# Designing a nanobody against Fkbp12

The target is the arthropod peptidyl-prolyl cis-trans isomerase Fkbp12: MGVQVVPIAPGDGSTYPKNGQKVTVHYTGTLDDGTKFDSSRDRNKPFKFTIGKGEVIRGWDEGVAQLSVGQRAKLICSPDYAYGSRGHPGVIPPNSTLTFDVELLKVE

The starting nanobody, numbered sequentially rather than by an antibody scheme: QLQLVESGGGLVQAGGSMRLSCAASGSSDYDVYGWHRQAPGKQRELVAAIGRRRTYYDDSVKGRFTISRDNTKNTVYLQMNSLKVEDTAVYYCARRNVLNPALDYWGQGTQVTVSS

Modelled complex:
Amino acid sequence: MGVQVVPIAPGDGSTYPKNGQKVTVHYTGTLDDGTKFDSSRDRNKPFKFTIGKGEVIRGWDEGVAQLSVGQRAKLICSPDYAYGSRGHPGVIPPNSTLTFDVELLKVE
Amino acid sequence: QLQLVESGGGLVQAGGSMRLSCAASGSSDYDVYGWHRQAPGKQRELVAAIGRRRTYYDDSVKGRFTISRDNTKNTVYLQMNSLKVEDTAVYYCARRNVLNPALDYWGQGTQVTVSS
Repeated sequence: MGVQVVPIAPGDGSTYPKNGQKVTVHYTGTLDDGTKFDSSRDRNKPFKFTIGKGEVIRGWDEGVAQLSVGQRAKLICSPDYAYGSRGHPGVIPPNSTLTFDVELLKVE
Repeated sequence: QLQLVESGGGLVQAGGSMRLSCAASGSSDYDVYGWHRQAPGKQRELVAAIGRRRTYYDDSVKGRFTISRDNTKNTVYLQMNSLKVEDTAVYYCARRNVLNPALDYWGQGTQVTVSS
């Protein structure tokens, strides 16, 4: 249970987000059946959030913190690190494991 | 910039029908839209939601309300049939961010009043 980080491409190996920093990512999110439910890449607009503050699901706060700048990885989030038994009505069913293909672009 | 504009509210007799519209400039295919309502003295509650491939309905409105979207007009609709006095509320359109609820956008609301 939790978040599993599966490397796709390396980052700089030295610049890691700290709690409270603003991070900029590209991502594509998929359900277990392979269905894409969201993508910043399709919008051609990176997503920004403040890490470690619960602005996003727990799998992201913990998973993105493990990436260095430039790194691309899959974040495989168990339901309790995502949207749990409630899901996200209209998008994510209850008890869904989510896979995010995330690229860390910037930390500031 | 993004704006959500509700319309279509008003007064209707119980058993009647009404269609609410929500014009949503700047939207994308992955945006999730919801209709919420707030009756006097009650908490705002989700009534229906529509994403790219899925819809959701609260049990209190299943079979009576239908949420839909028109991609050519960037508009989300709530068709409300068999209206009850209990459906009286301010209805809000919302665009829900899947990742971060602090990025949700809310419309100004439109009053729906169902008279007996």

Every structure and outcome here is a computed prediction, not a laboratory result.

## The aromatic pocket and its rim

Is the binder predicted to be weaker or stronger with S28D and L99I? Stronger. In CDR1, S28 only grazes target R43, whereas the negatively charged D28 forms a salt bridge with it. In CDR3, I99 stays in the pocket lined by target Y27, F47 and W60, trading leucine's contact with target F100 for V56. Either mutation could be responsible, and both carry forward into the parent, the best design so far, on which each trial builds.

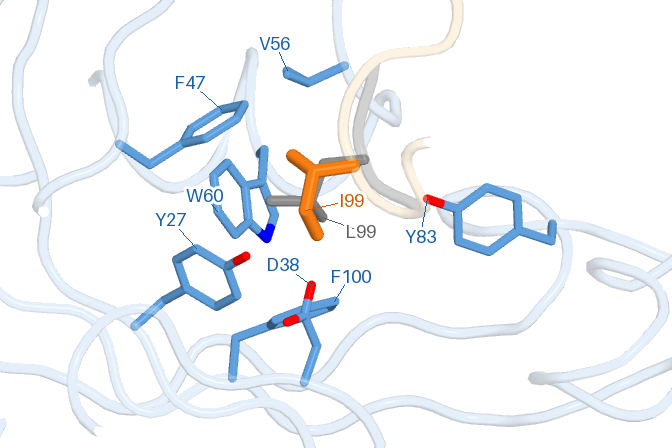
L99I among target Y27, F47, V56, W60 and F100, with the old side chain gray, the new one orange and target residues blue. Throughout, dashed lines are the polar contacts of just the one model drawn; the description keeps to bonds found in a majority of the models.

Are A49F, R54M and V98F together a help or a hindrance to binding? A major hindrance, by prediction. In the parent, A49 rests on target P89, R54 lies along target G90, V91 and P93, and V98 fits against target F37 and V91. The variant cannot be placed reliably. The phenylalanines may be too bulky for these sites, but no single mutation can be blamed.

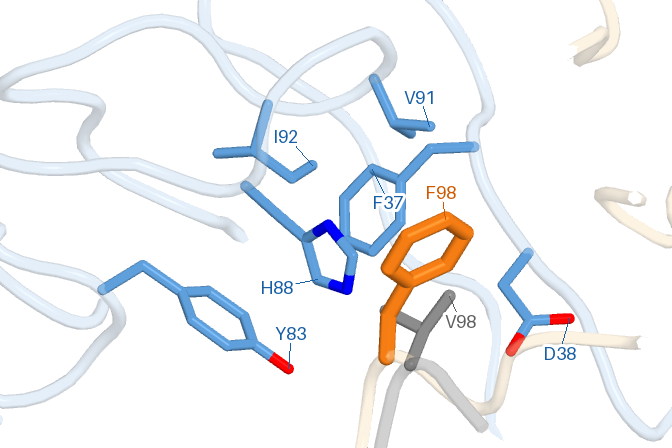
V98F beside target F37, Y83, H88 and V91.

Do D28L, R52K and P101R favor binding or disfavor it? They are predicted to disfavor it. Uncharged L28 gives up the salt bridge to target R43, and K52 loses arginine's faint contact with target K36. Binder Y30 also loses its packing against target F37, D38 and S39. These losses seem to outweigh the gains, which include a backbone hydrogen bond from R101 to target E55 that proline, lacking an amide hydrogen, could not donate.

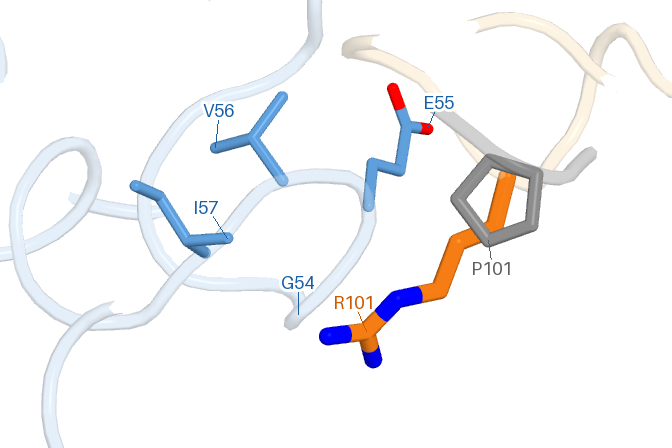
P101R beside target G54, E55, V56 and I57.

## Y30 of CDR1 and the target's H88–P93 loop

Are Y30R, R54K and R96S likely to make the binder stickier? No, it is predicted to be far less sticky. The parent's Y30 lies across target K36 to S39 and hydrogen-bonds to D42. Its R54 bonds to the backbone of target V91, while its R96 just brushes target H88. Losing the tyrosine ring or the arginine's reach could matter, but the variant's placement is too uncertain to tell.

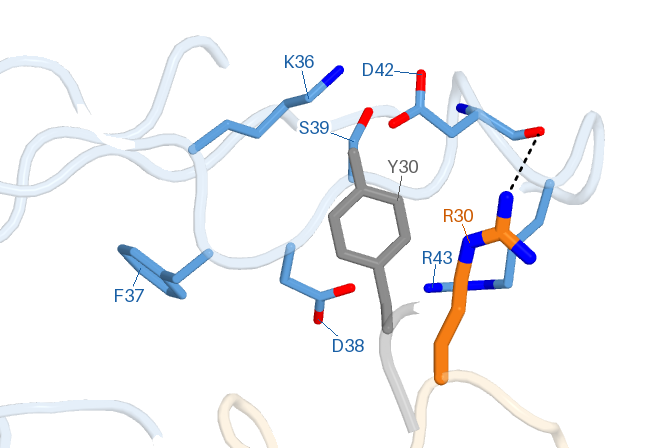
Y30R beside target K36, F37, D38 and D42.

Should Y30L, G51E and Y56F go into affinity maturation? No; they severely undermine predicted binding, leaving no dependable bound arrangement. Leucine cannot reproduce the hydrogen bond from binder Y30 to target D42. The parent's G51 pairs backbone to backbone with target G90, a close approach that glutamate may obstruct. Y56F at least keeps the ring that rests on target P89 in the parent.

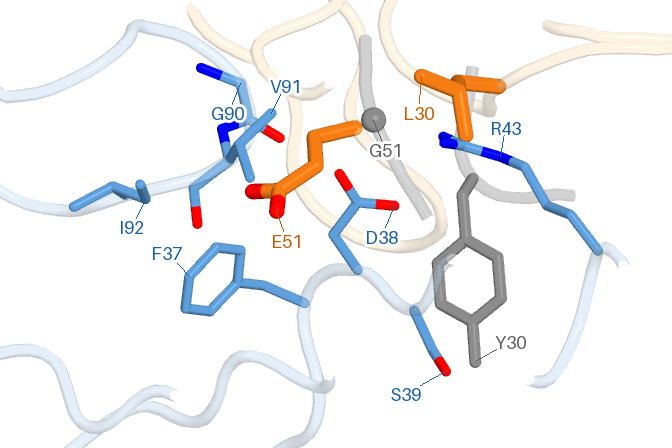
Y30L and G51E, with the variant laid onto the parent's pose, near target F37, D38, G90 and V91.

## Where CDR1 and CDR3 meet the pocket's edge

How should V32Y, I50L and I99M compare with the parent? Binding is expected to be impaired. Y32 keeps valine's contact with target V91 and adds a hydrogen bond to H88, but L50 loses a glancing contact with target G90, and binder G51 loses its backbone bond there. The larger residue at 32 may push that loop away. In the pocket, M99 reaches target F100 but leaves F47 and V56.

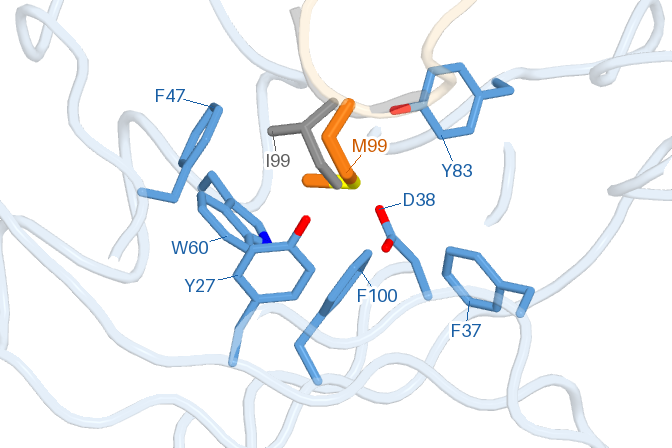
I99M among target Y27, F47, W60 and F100.

Weaker or stronger: the binder with V98F and L103I? Much weaker, the prediction says, and with no trustworthy placement. The parent's V98 nestles against target F37 and V91 while its backbone bonds to Y83, and binder L103 leans on target F47. Both trials containing V98F fare very poorly, which suggests little room for a ring, although neither tests it alone.

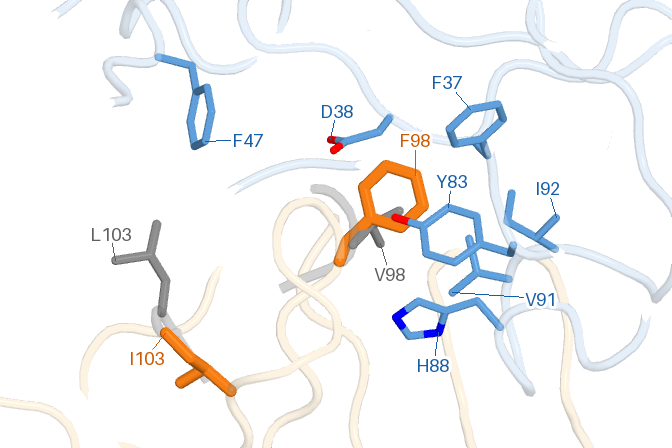
V98F and L103I near target F37, F47, Y83 and V91.

What is your verdict on V32L, Y56F and N100T: help, hindrance or neither? A large hindrance to modelled binding. L32 spreads from target V91 onto H88 and G90, and binder G51 again loses its bond to target G90, consistent with crowding by a larger residue at 32. F56 still sits on target P89, while T100 touches target F47 instead of E55. The parent stays as it is.

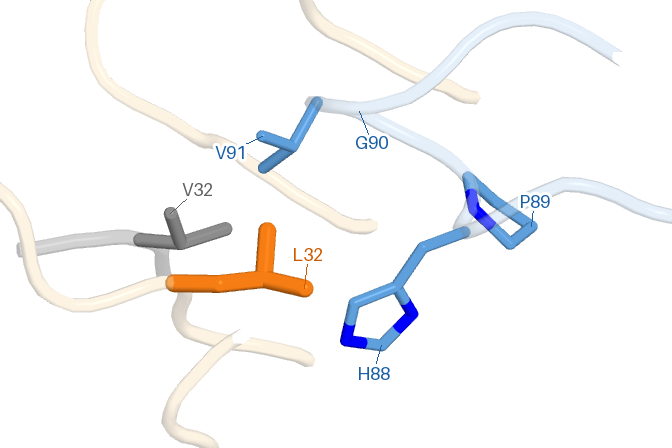
V32L against target H88, P89, G90 and V91.

## CDR3 and the surface around target E55

Does the combination of N97E, N100R and P101L favor binding or disfavor it? It favors predicted binding. Where N100 simply rests against target E55, R100 forms a salt bridge with it, lies on F47 and bonds to the backbone of K48. L101 turns proline's slight touch on target E55 into a backbone hydrogen bond and covers the hydrophobic V56 and I57. E97 makes a backbone hydrogen bond to target H88, which N97 only skims. Elsewhere, binder D31 gains a salt bridge to target R43. The credit cannot be divided, and all three mutations join the parent.

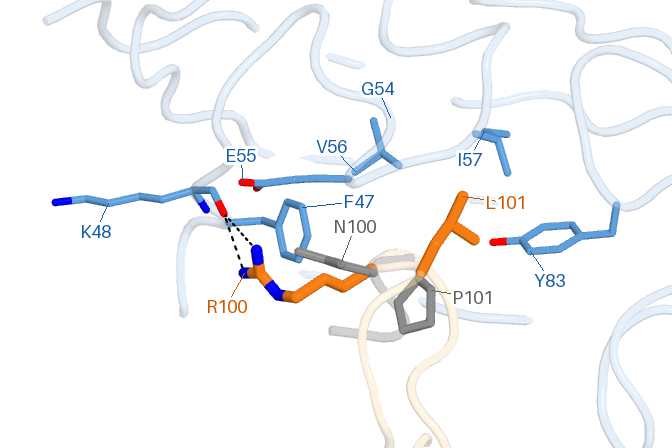
N100R and P101L beside target F47, K48, E55, V56 and I57.

Would R54V and R100H make the binder stickier? No, it is expected to be less sticky. H100 still touches target F47 but loses the E55 salt bridge and the K48 backbone bond. V54 keeps target G90 but no longer reaches V91 or P93. Arginine's length may matter at both sites, as may its charge at 100.

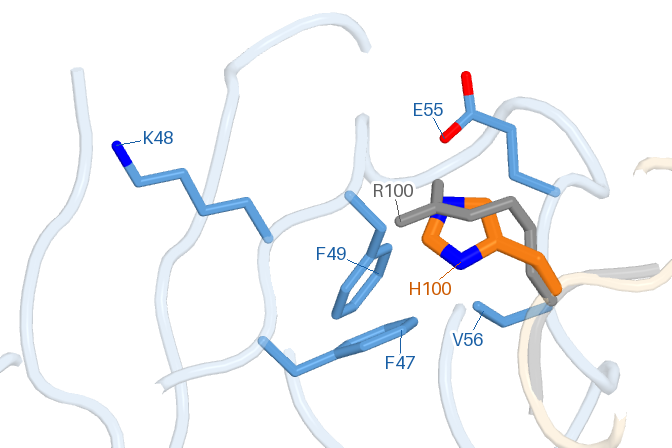
R100H beside target F47, K48 and E55.

## Between target D42 and H88

Do Y30H and R54G belong in affinity maturation? No; computed binding falls sharply. H30 touches only target R43, giving up tyrosine's broad packing and its bond to D42. G54, with no side chain, scarcely meets target G90. Binder D31, G51 and R96 also lose their links to target R43, G90 and P89, respectively, suggesting that the disturbance spreads beyond the mutated sites.

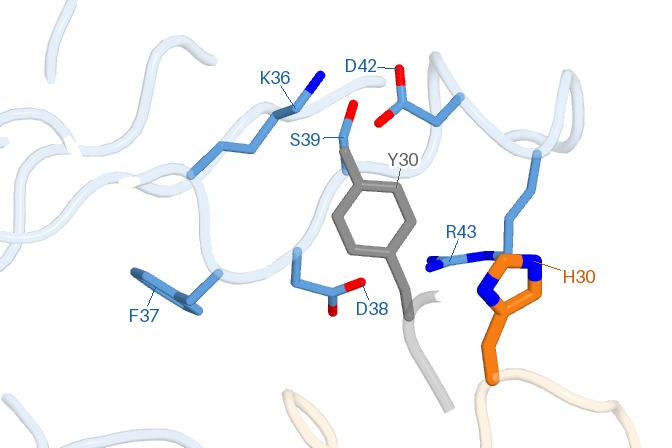
Y30H beside target F37, D38, D42 and R43.

What is the expected outcome of R96L, E97D and I99M relative to the parent? Greatly impaired binding is predicted. L96 loses arginine's bond to the backbone of target P89 and most of its contact with H88. D97 keeps the backbone bond to target H88, and M99 keeps isoleucine's pocket contacts while adding target F100. These modest changes do not explain so large a drop.

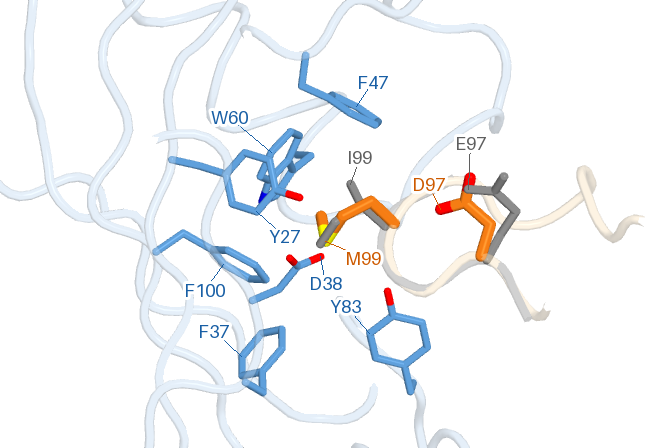
I99M and E97D near target Y27, D38, F47, W60 and F100.

Is binding weaker or stronger with Y30F and E97D? Weaker, as modelled. F30 stays against target F37, D38 and D42, but without the hydroxyl it cannot hydrogen-bond to D42, and it leaves K36 and R43. D97 retains its backbone bond but puts its negative charge near target D38, where repulsion is plausible. Binder D31 also loses its salt bridge. Either mutation could be the cause, and neither is kept.

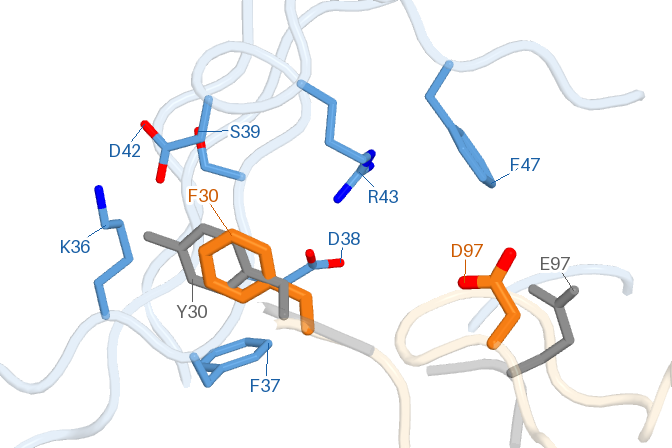
Y30F and E97D near target F37, D38, D42 and R43.

## From the periphery to the pocket

Would you call R53D, R96H and D104N a help, a hindrance or neither? A predicted help. D53 touches target T35 as arginine does, and neighboring binder R54 gains a salt bridge to target D33. H96 stays against target H88 without arginine's bond to P89, so that bond appears dispensable. Binder position 104 has no lasting target contact before or after. The source of the gain is uncertain, and all three mutations carry forward.

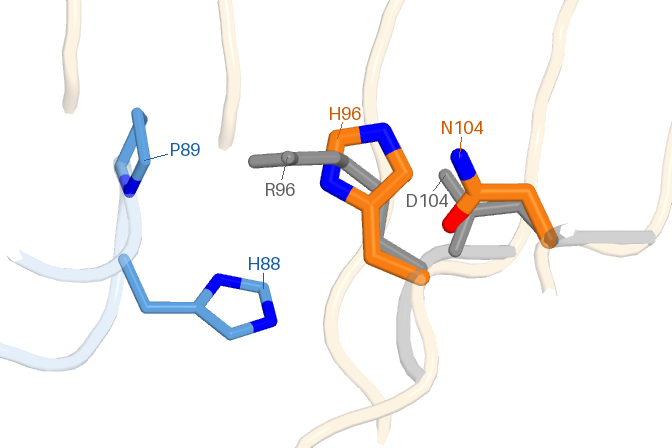
R96H and D104N, shown with target H88 and P89.

Do Y33F and A102G work for binding or against it? For it, according to the prediction. Neither position holds a steady contact with the target in either form. Binder Y30 even loses its contact with target K36, as does binder H96 with target H88, so the contacts do not account for the improvement. Both mutations enter the parent.

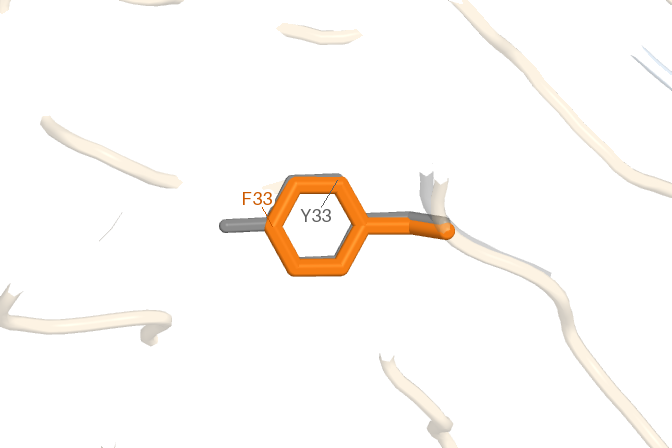
Y33F, with no target residue near enough to be drawn.

Are E97D and I99T likely to make the binder stickier? No, it is computed to be less sticky. D97 preserves the backbone bond to target H88. T99 hydrogen-bonds to target Y27 and still touches F47 and W60, but loses isoleucine's packing against Y27 and F100. A small polar side chain may suit this greasy pocket poorly, though E97D, which appears only in variants that lose to their parent, is also suspect.

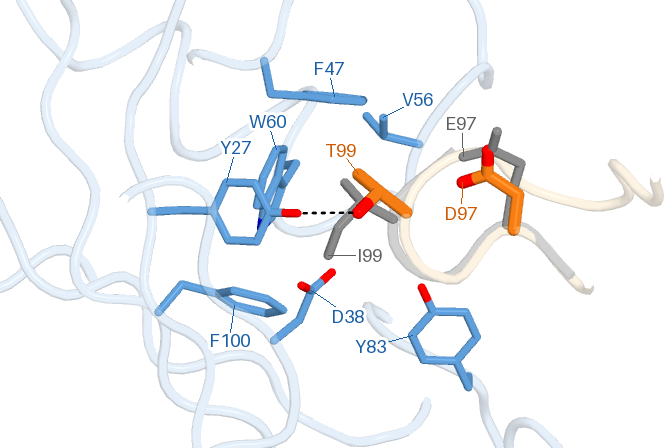
I99T and E97D near target Y27, D38, F47, W60 and F100.

## The whole interface

The best design carries S28D, Y33F, R53D, R96H, N97E, L99I, N100R, P101L, A102G and D104N. It has a confidently modelled interface and is predicted to bind far better than the starting nanobody.

Its sequence is: QLQLVESGGGLVQAGGSMRLSCAASGSDDYDVFGWHRQAPGKQRELVAAIGRDRTYYDDSVKGRFTISRDNTKNTVYLQMNSLKVEDTAVYYCARHEVIRLGLNYWGQGTQVTVSS

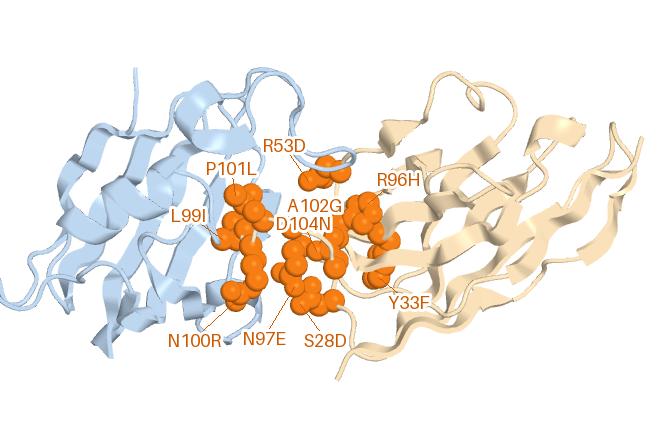
The final complex, with the target pale blue, the binder pale orange and side chains that differ from the start as orange spheres.

Because mutations always come in groups here, preferences at single positions are inferences. In CDR3, the predictions favor a compact valine at 98 against target F37 and a branched, hydrophobic isoleucine at 99 in the pocket of target Y27, F47, W60 and F100. Beside them, they favor a long, positive arginine at 100 to pair with target E55, and a leucine at 101 that offers a backbone hydrogen bond while covering target V56 and I57.

In CDR1, they favor tyrosine at 30, with both its ring and the hydroxyl for target D42, and acidic residues at 28 and 31 facing target R43. In CDR2, they favor glycine at 51 for a close approach to target G90, and arginine at 54 to span that loop and reach target D33.

The predictions argue against enlarging binder residues 32 or 98, replacing binder Y30, G51 or R54, shortening binder E97 to aspartate, or putting methionine or threonine at 99. A new hydrogen bond alone does not ensure better predicted binding, particularly when existing packing or backbone pairing is lost along with it.